# Side-chain changes in a nanobody against holo-[acyl-carrier-protein] synthase

A surface that mixes exposed hydrophobic side chains with arginines sets a binder two tasks: it must cover the nonpolar groups, and it must give polar partners to any charges that it shields from water. A nanobody (VHH) meets such a site on holo-[acyl-carrier-protein] synthase from Treponema pallidum subsp. pallidum. All structures and binding outcomes here are computed, and none has been checked by experiment.

Target sequence: MIIGVGIDIVEIERFVSWTHNVRLLRRFFHQEEIVDFFKNHMRAQFLATRFAAKEAFGKALGTGLRNMELRNIRVCQNGWGKPRLEVYGAAQAMLAATGGTHIQVSLTHEREVASAIVIIEGEPL

Starting nanobody: QVQLQESGGGLVQPGGSLRLSCAASGLISRNNLMSWYRQAPGKERELVATTFSGETVIQYADSVKGRFTISRDNAKNTVSLQMNSLKPEDTAVYYCNLDGSNNNGPVDYWGQGTQVTVSS

The predicted pose of the binder on its target:
């Protein structure tokens, strides 16, 4: 059963100045996302898609990202597989509180914008 | 389980030098961000220097650029901070930090700190 759906669109330009700001990176991204960002040649669109995914997750919950640290929401991607979200801490607790058990995510970007959609599946509580 | 141990603090005169060292034990990766922070009495802890994968990414606070050098030896699991041209304003407790993760998500690992005092 679908518990919630969220979509978010952000301008990539917003993240250009973030690429050189370690404090912002650590505030908003999981350590493994930061590692992957550096291996992805520090591209701003990499940050933008992951940020959009975190915002979309908050929208799918229906609460936004209040009382969550965004670095507890991780976009995982192997070299050949589709992206997945892993959630920890307060984000995990909030997912469980909705009855959510599975998270579907899709990411895309163009020259100027990045977008993500998140679907939370489970049994409503 | 990562543990960090700082060393090399002490009392030094203005214009002097100190070298801080941080020994890390446990499972760490060359891909973890490692940093030095400092906290003066009555002030918030502030970033001093950070490094990723040794020489690939190195960043400094503006107040220490040109005077401090961070370096990392991945084979020995150590990060060092060479501090030159020390000023009284550099007086603080210096902390080593590793930005890591575990099964419960992101984890900041901190050392216990080492005191640096710059005084005549």
């Amino acid at each position: 059963m679908i518990i919630g759906v969220g979509i978010d669109i952000v301008e990539i330009e917003r993240f250009v100045s973030w690429t050189h700001n370690v404090r912002l990176l650590r505030r908003f991204f999981h350590q493994e996302e930061i590692v992957d960002f550096f291996k992805n040649h520090m591209r701003a669109q990499f940050l933008a898609t992951r940020f959009a995914a975190k915002e979309a997750f908050g929208k799918a919950l229906g609460t936004g990202l209040r009382n969550m640290e965004l670095r507890n929401i991780r976009v995982c991607q192997n070299g050949w597989g589709k992206p997945r979200l892993e959630v920890y801490g307060a984000a995990q607790a909030m997912l469980a509180a909705t009855g959510g058990t599975h998270i579907q995510v899709s990411l895309t970007h163009e020259r100027e914008v990045a977008s993500a959609i998140v679907i939370i599946e489970g049994e409503p509580l | 389980q990562v543990q960090l141990q700082e060393s090399g603090g002490g009392l030094v005169q203005p214009g002097g030098s100190l070298r801080l060292s941080c020994a890390a034990s446990g499972l760490i990766s060359r891909n973890n961000l490692m940093s030095w922070y400092r906290q003066a009495p009555g002030k918030e802890r502030e970033l001093v220097a950070t490094t990723f994968s040794g020489e690939t990414v190195i960043q400094y606070a503006d107040s220490v650029k040109g005077r401090f050098t961070i370096s990392r030896d991945n084979a020995k699991n150590t990060v060092s901070l060479q501090m030159n041209s020390l000023k009284p304003e550099d007086t603080a407790v210096y902390y080593c930090n590793l930005d890591g993760s575990n099964n419960n998500g992101p984890v900041d690992y901190w050392g216990q700190g080492t005191q640096v005092t710059v005084s005549s």

Numbering is sequential along each chain and follows no antibody scheme. Initially, binder L33, F52 and V57 cover a patch formed by target I34, V35 and F38, while binder D99 and D108 pair with target arginines. Each variant changes the running best binder and is compared with it.

## F52→N

Binder F52, in CDR2, rests against target V35 and F38. With asparagine there, predicted binding is much weaker, and the change is dropped. The variant cannot be placed reliably, probably because a small polar amide is a poor substitute for a ring on this hydrophobic patch.

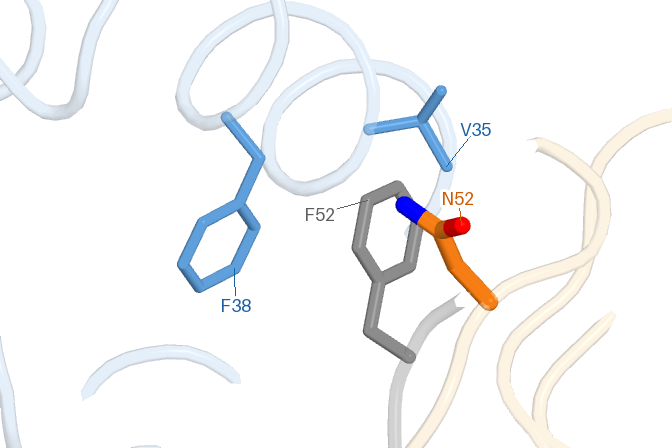
F52→N beside target V35 and F38, with the old side chain gray, the new one orange and target residues blue. Dashes in these pictures mark polar contacts in a single prediction; a bond that most other predictions lack is treated as absent in the text.

## D99→W and N104→S

In CDR3, D99 forms salt bridges with target R26 and R71 and touches Q31, while N104 grazes target Y88 and G89. The variant is predicted to bind more weakly, so the starting design stays. No dependable pose emerges. Replacing a charge between arginines with a bulky indole is a plausible cause, though neither change is isolated.

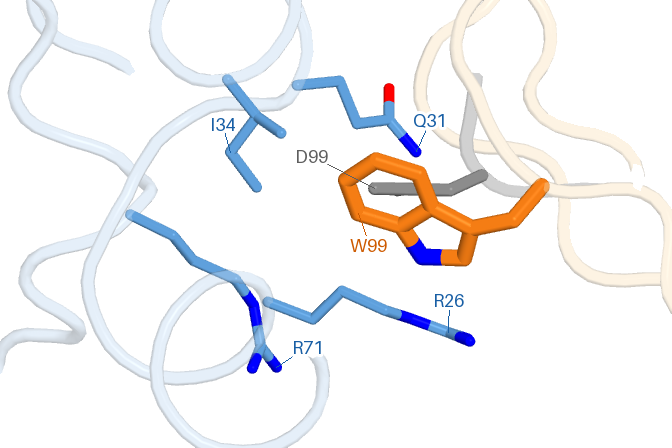
D99→W with target R26, Q31, I34 and R71.

## P106→V

P106 of CDR3 lies against target H30, R71 and N72. Valine makes predicted binding much stronger, and this variant becomes the running best. V106 keeps the packing on target H30 and R71, and its backbone now hydrogen-bonds to target N72. Removing the proline ring frees the backbone and supplies an amide hydrogen, which may permit that bond.

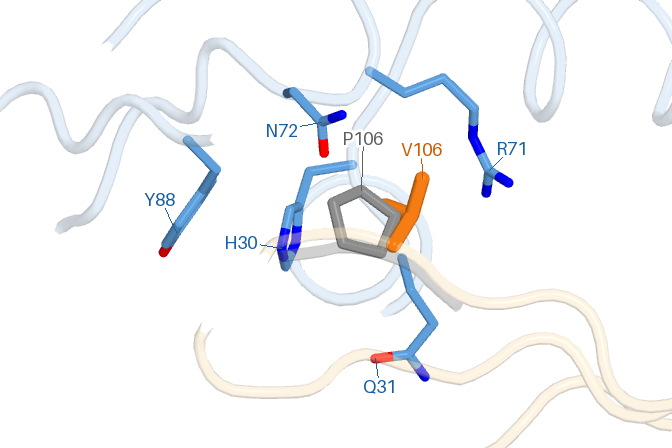
P106→V among target H30, Q31, R71, N72 and Y88.

## F52→M and G54→D

In CDR2, F52 covers target V35 and F38, and G54 has no lasting contact. The pair is predicted to bind more tightly and is carried forward. M52 covers the same residues, D54 brushes target K39, and binder N31 gains a hydrogen bond to target E32, although some packing on target F38 is lost. A flexible hydrophobic chain and an acid near lysine could each contribute.

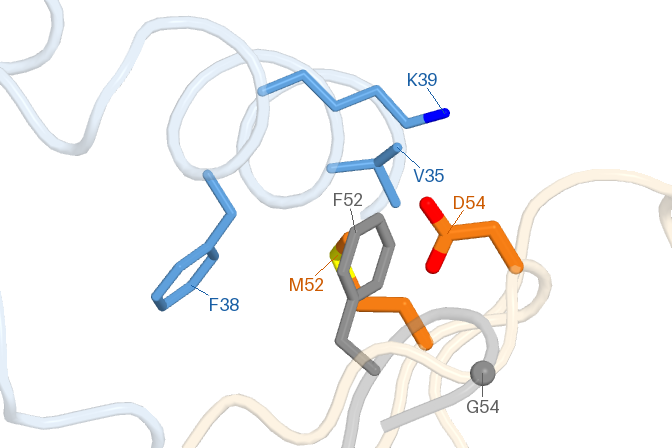
F52→M and G54→D with target V35, F38 and K39.

## D99→N, G100→S and S101→A

Binder D99 bridges target R26 and R71, G100 skims target Q31, and S101 hydrogen-bonds to that glutamine. Predicted binding is essentially unchanged, and the running best stands. N99 and S100 make only light contacts, and A101 rests on target Q31. Binder D108 gains a salt bridge to target R71, perhaps offsetting those lost.

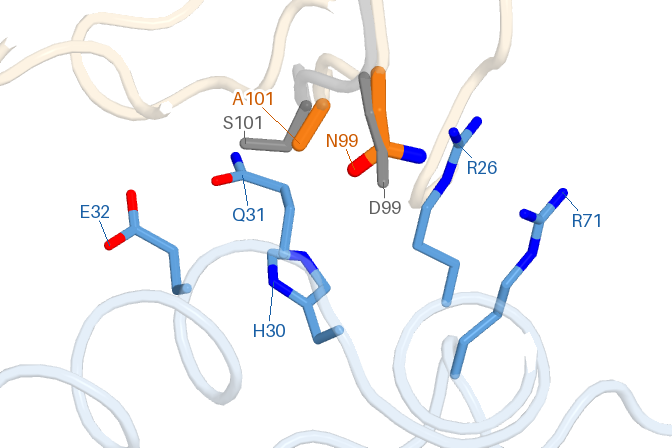
D99→N and S101→A with target R26, H30, Q31, E32 and R71.

## M52→A

Binder M52 spans target V35 and F38. Shortening it to alanine greatly weakens predicted binding, so methionine stays. A52 scarcely reaches target V35 and leaves F38, which suggests that this pose depends on nonpolar bulk here. New hydrogen bonds elsewhere do not compensate.

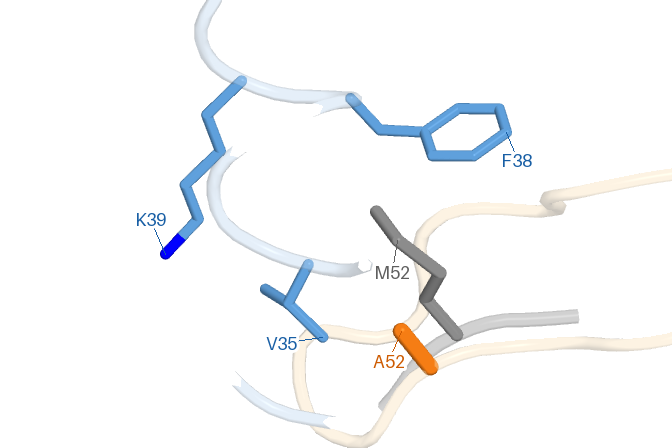
M52→A beside target V35, F38 and K39.

## N32→L and I58→L

N32 in CDR1 lightly touches target Q31, and I58 in CDR2 sits against target V22 and F38. Together the changes give much weaker predicted binding and are set aside. L32 remains peripheral, L58 keeps only target F38, and binder N31 loses its backbone hydrogen bond to target Q31. Either loss could matter.

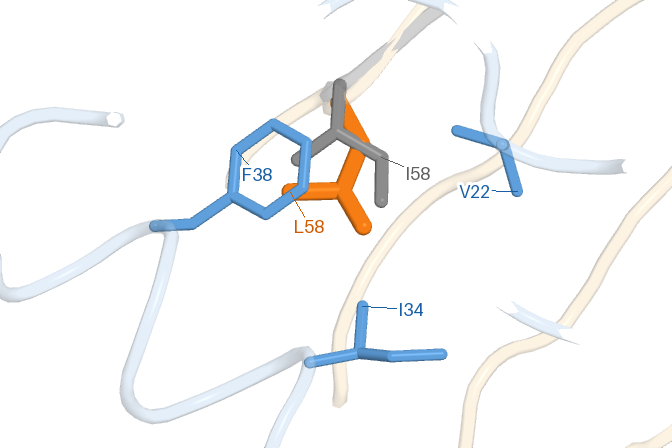
I58→L with target V22, I34 and F38.

## Q59→S and D99→Q

Q59 in CDR2 lies on target V22 and hydrogen-bonds to its backbone, while D99 pairs with target R26 and R71. This variant is predicted to bind about as well as the running best, which is retained. S59 still touches target V22, and Q99 hydrogen-bonds to target R26. Binder D108 again picks up target R71, so both arginines keep partners, which may explain the tolerance.

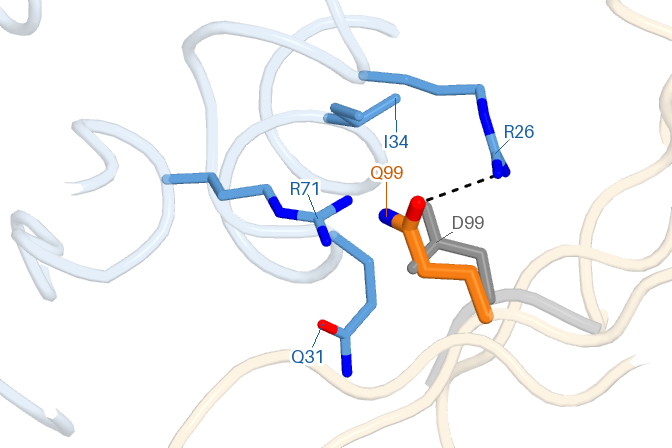
D99→Q with target R26, Q31, I34 and R71.

## N32→L and M52→A

Binder N32 grazes target Q31, and M52 covers target V35 and F38. Predicted binding is far weaker, and the pair is not kept. Both new side chains make only glancing contact, and the backbone bond from binder N31 to target Q31 disappears. The result resembles that of M52→A alone, presumably because nothing replaces the missing packing.

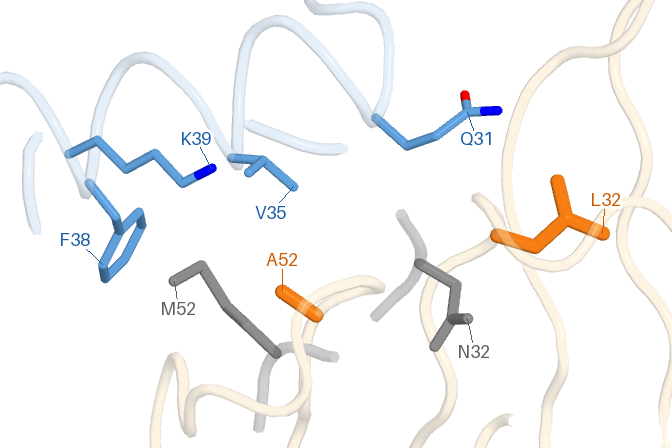
M52→A and N32→L with target Q31, V35, F38 and K39.

## I58→Y, Q59→P and N103→D

Binder I58 contacts target V22 and F38, Q59 bonds to the target V22 backbone, and N103 in CDR3 brushes target Y88. The variant is predicted to bind much more weakly and is discarded. Y58 hydrogen-bonds to the target T19 backbone and spreads over H20, V22, L25, F38 and M42. P59 meets target M42, and D103 has no stable partner. Proline's lost hydrogen bond and restricted backbone may outweigh tyrosine's wider reach.

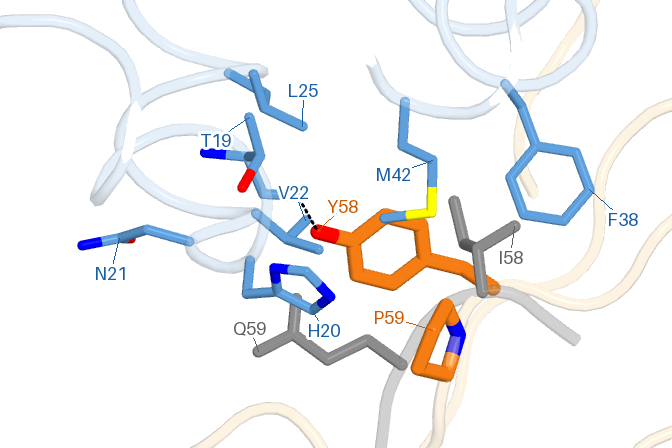
I58→Y and Q59→P with target T19, H20, N21, V22, L25, F38 and M42.

## M52→D and S101→K

Binder M52 lies over target V35 and F38, and S101 hydrogen-bonds to target Q31. Charging both positions leaves predicted binding much weaker, and neither change is adopted. D52 forms a salt bridge with target K39 but loses F38, while K101 pairs with target E32 but approaches the positive R74. The salt bridges probably fail to repay that repulsion and the cost of holding a carboxylate against target V35.

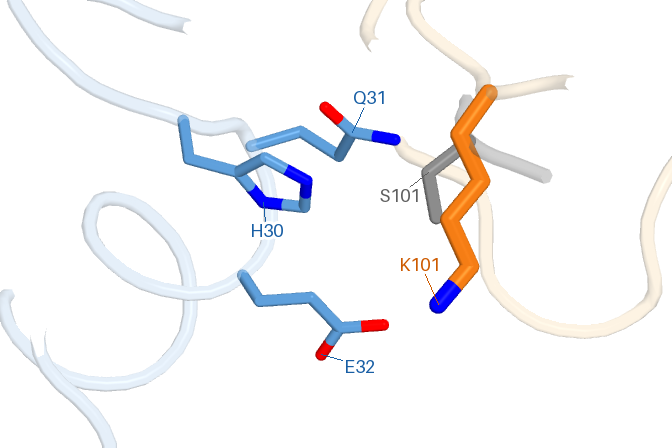
S101→K beside target H30, Q31 and E32.

## D54→S, E55→G and V106→A

Binder D54 skims target K39, E55 has no persistent contact, and V106 rests on target H30 and R71 with a backbone bond to N72. Predicted binding weakens sharply, leaving the running best in place. A106 keeps the bond but loses target H30, and S54 and G55 make no lasting contact. Reduced packing may be responsible, as may a looser, less acidic CDR2.

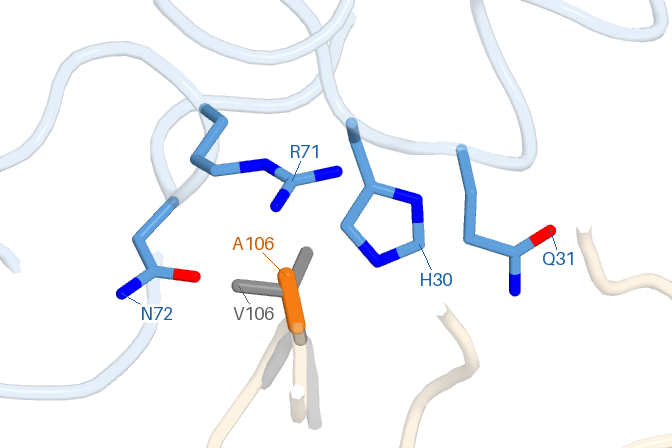
V106→A with target H30, Q31, R71 and N72.

## D54→I and D108→E

Binder D54 just reaches target K39, and D108 in CDR3 forms a salt bridge with target R26. This pair is predicted to bind more weakly and is dropped. E108 preserves the bridge, I54 finds no steady partner, and binder S101 loses its hydrogen bond to target Q31. An exposed hydrophobic group or a nudged CDR3 could account for the decline.

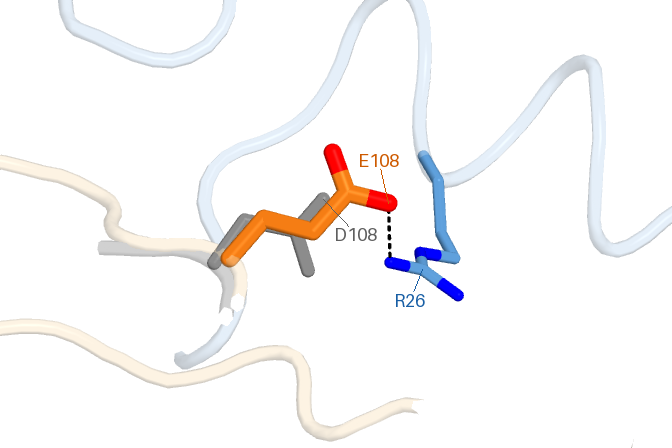
D108→E beside target R26.

## N32→L

Binder N32 makes only marginal contact with target Q31. With leucine as the sole change, predicted binding is weaker, so the running best holds. L32 is equally marginal, but neighboring N31 again loses its backbone bond to target Q31. The effect seems indirect, arising from how CDR1 sits in this pose.

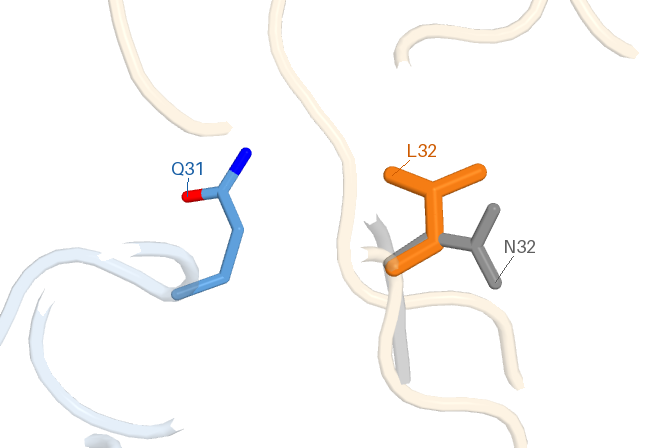
N32→L beside target Q31.

## Q59→I and D99→Q

Binder Q59 touches target V22 and bonds to its backbone, and D99 bridges target R26 and R71. Much weaker predicted binding rules this variant out. I59 lies on target V22, while Q99 touches target R26 and Q31 without a hydrogen bond. The tolerated S59/Q99 variant differs only at position 59, so isoleucine appears to be the liability in this pairing. Its branched, nonpolar shape may fit poorly, though the contacts explain little.

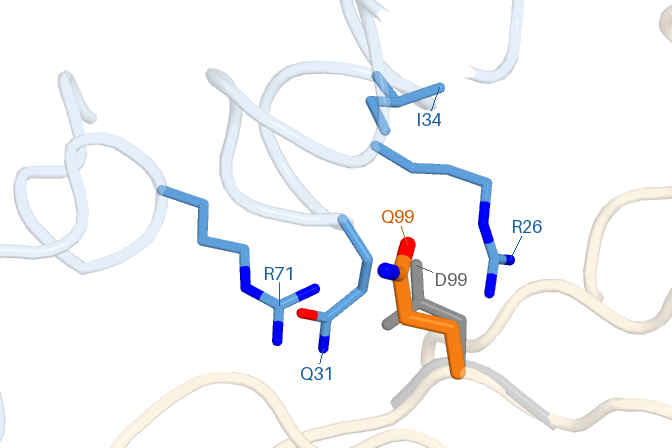
D99→Q among target R26, Q31, I34 and R71.

## N32→L, M52→A and I58→L

Binder N32 brushes target Q31, M52 covers target V35 and F38, and I58 meets target V22 and F38. The combination is predicted to bind more tightly and becomes the running best.

The pose shifts. L32 and A52 make only faint contact, but L58 now lies against target I34 and F38. Binder S35 and T50 gain hydrogen bonds to target R26, and binder N31 trades a hydrogen bond to target E32 for one to Q31. These changes weaken predicted binding in the singles and pairs tried, so the benefit belongs to the set. Plausibly, the small A52 lets the binder settle differently while L58 keeps the hydrophobic patch covered.

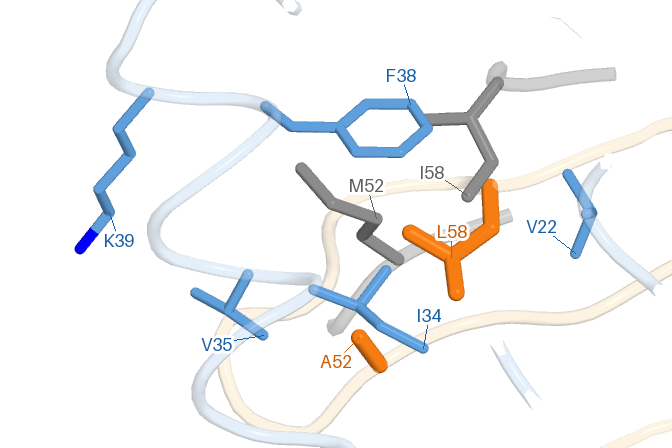
I58→L and M52→A with target V22, I34, V35, F38 and K39.

## L33→N, D54→E and V106→I

In the shifted pose, L33 of CDR1 lies against target R26 and Q31, and D54 against target V35. V106 touches target E69 and bonds through its backbone to N72. Predicted binding is far weaker, and the changes are rejected. With no trustworthy pose, the cause is uncertain, although losing leucine's nonpolar contact in the middle of the site is a reasonable guess.

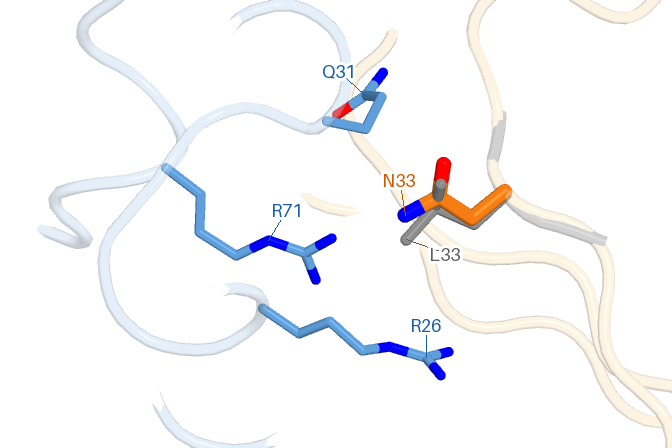
L33→N, with the variant laid onto the earlier design's pose, beside target R26, Q31 and R71.

## S101→D

Binder S101 now makes backbone hydrogen bonds to target H30 and Q31, hydrogen-bonds to N72 and rests on R71. The aspartate variant is predicted to bind much more weakly, so serine stays. D101 keeps only a bond to target Q31, the pose moves, and binder S35 and T50 lose target R26. The larger, charged group probably cannot fit where serine does.

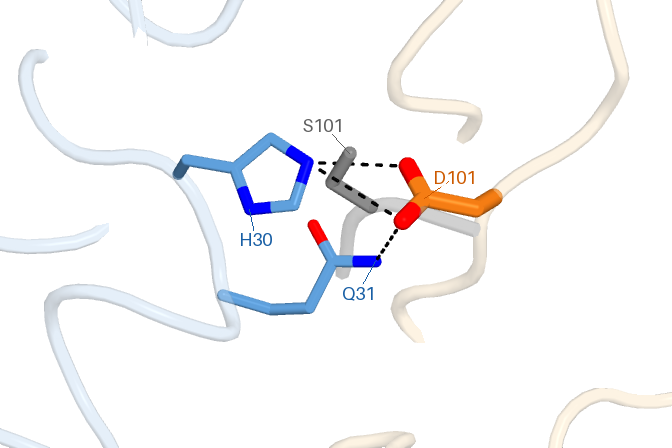
S101→D, with the old binder laid onto the new pose, beside target H30 and Q31.

## The design carrying N32→L, F52→A, G54→D, I58→L and P106→V

The best design overall comes from P106→V, then F52→M with G54→D, then N32→L, M52→A and I58→L together. It is predicted to bind much more tightly than the starting nanobody, and its interface is modelled with confidence.

Final sequence: QVQLQESGGGLVQPGGSLRLSCAASGLISRNLLMSWYRQAPGKERELVATTASDETVLQYADSVKGRFTISRDNAKNTVSLQMNSLKPEDTAVYYCNLDGSNNNGVVDYWGQGTQVTVSS

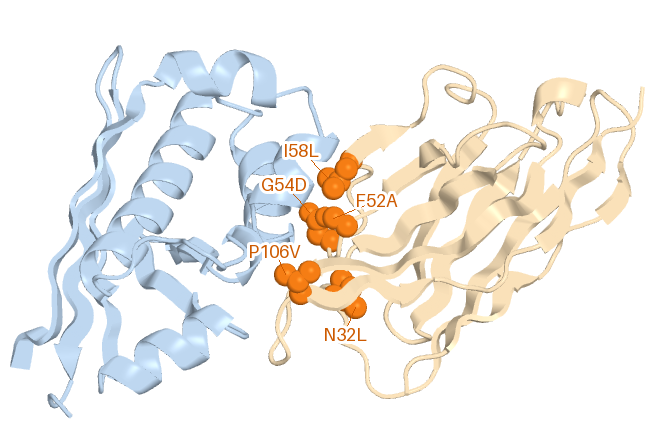
The whole final complex, with the target pale blue, the binder pale orange and side chains that differ from the start as orange spheres.

## What this target wants from a binder

The predictions favor nonpolar cover for target I34, V35 and F38. In the earlier pose this calls for phenylalanine or methionine at binder position 52. In the shifted pose, binder L58 provides it with D54 and T56, and alanine at 52 is favored only alongside both L32 and L58.

They also favor polar partners for target R26 and R71, supplied by the hydroxyls of binder S35 and T50 and the carboxylate of D99. An amide at 99 can be tolerated in the earlier pose, where binder D108 takes up target R71. Around target H30, Q31 and N72, the preferred binder has a hydrogen-bonding N31, a nonpolar L33, a small serine at 101 and valine rather than proline at 106. Binder Q59 covers target V22.

The predictions disfavor aspartate at 101, along with variants carrying asparagine or aspartate at 52, tryptophan at 99, or isoleucine or proline at 59, although several of these appear only beside other changes. Added contacts or salt bridges do not ensure stronger predicted binding, and each side chain is best judged together with its neighbors and the pose they produce.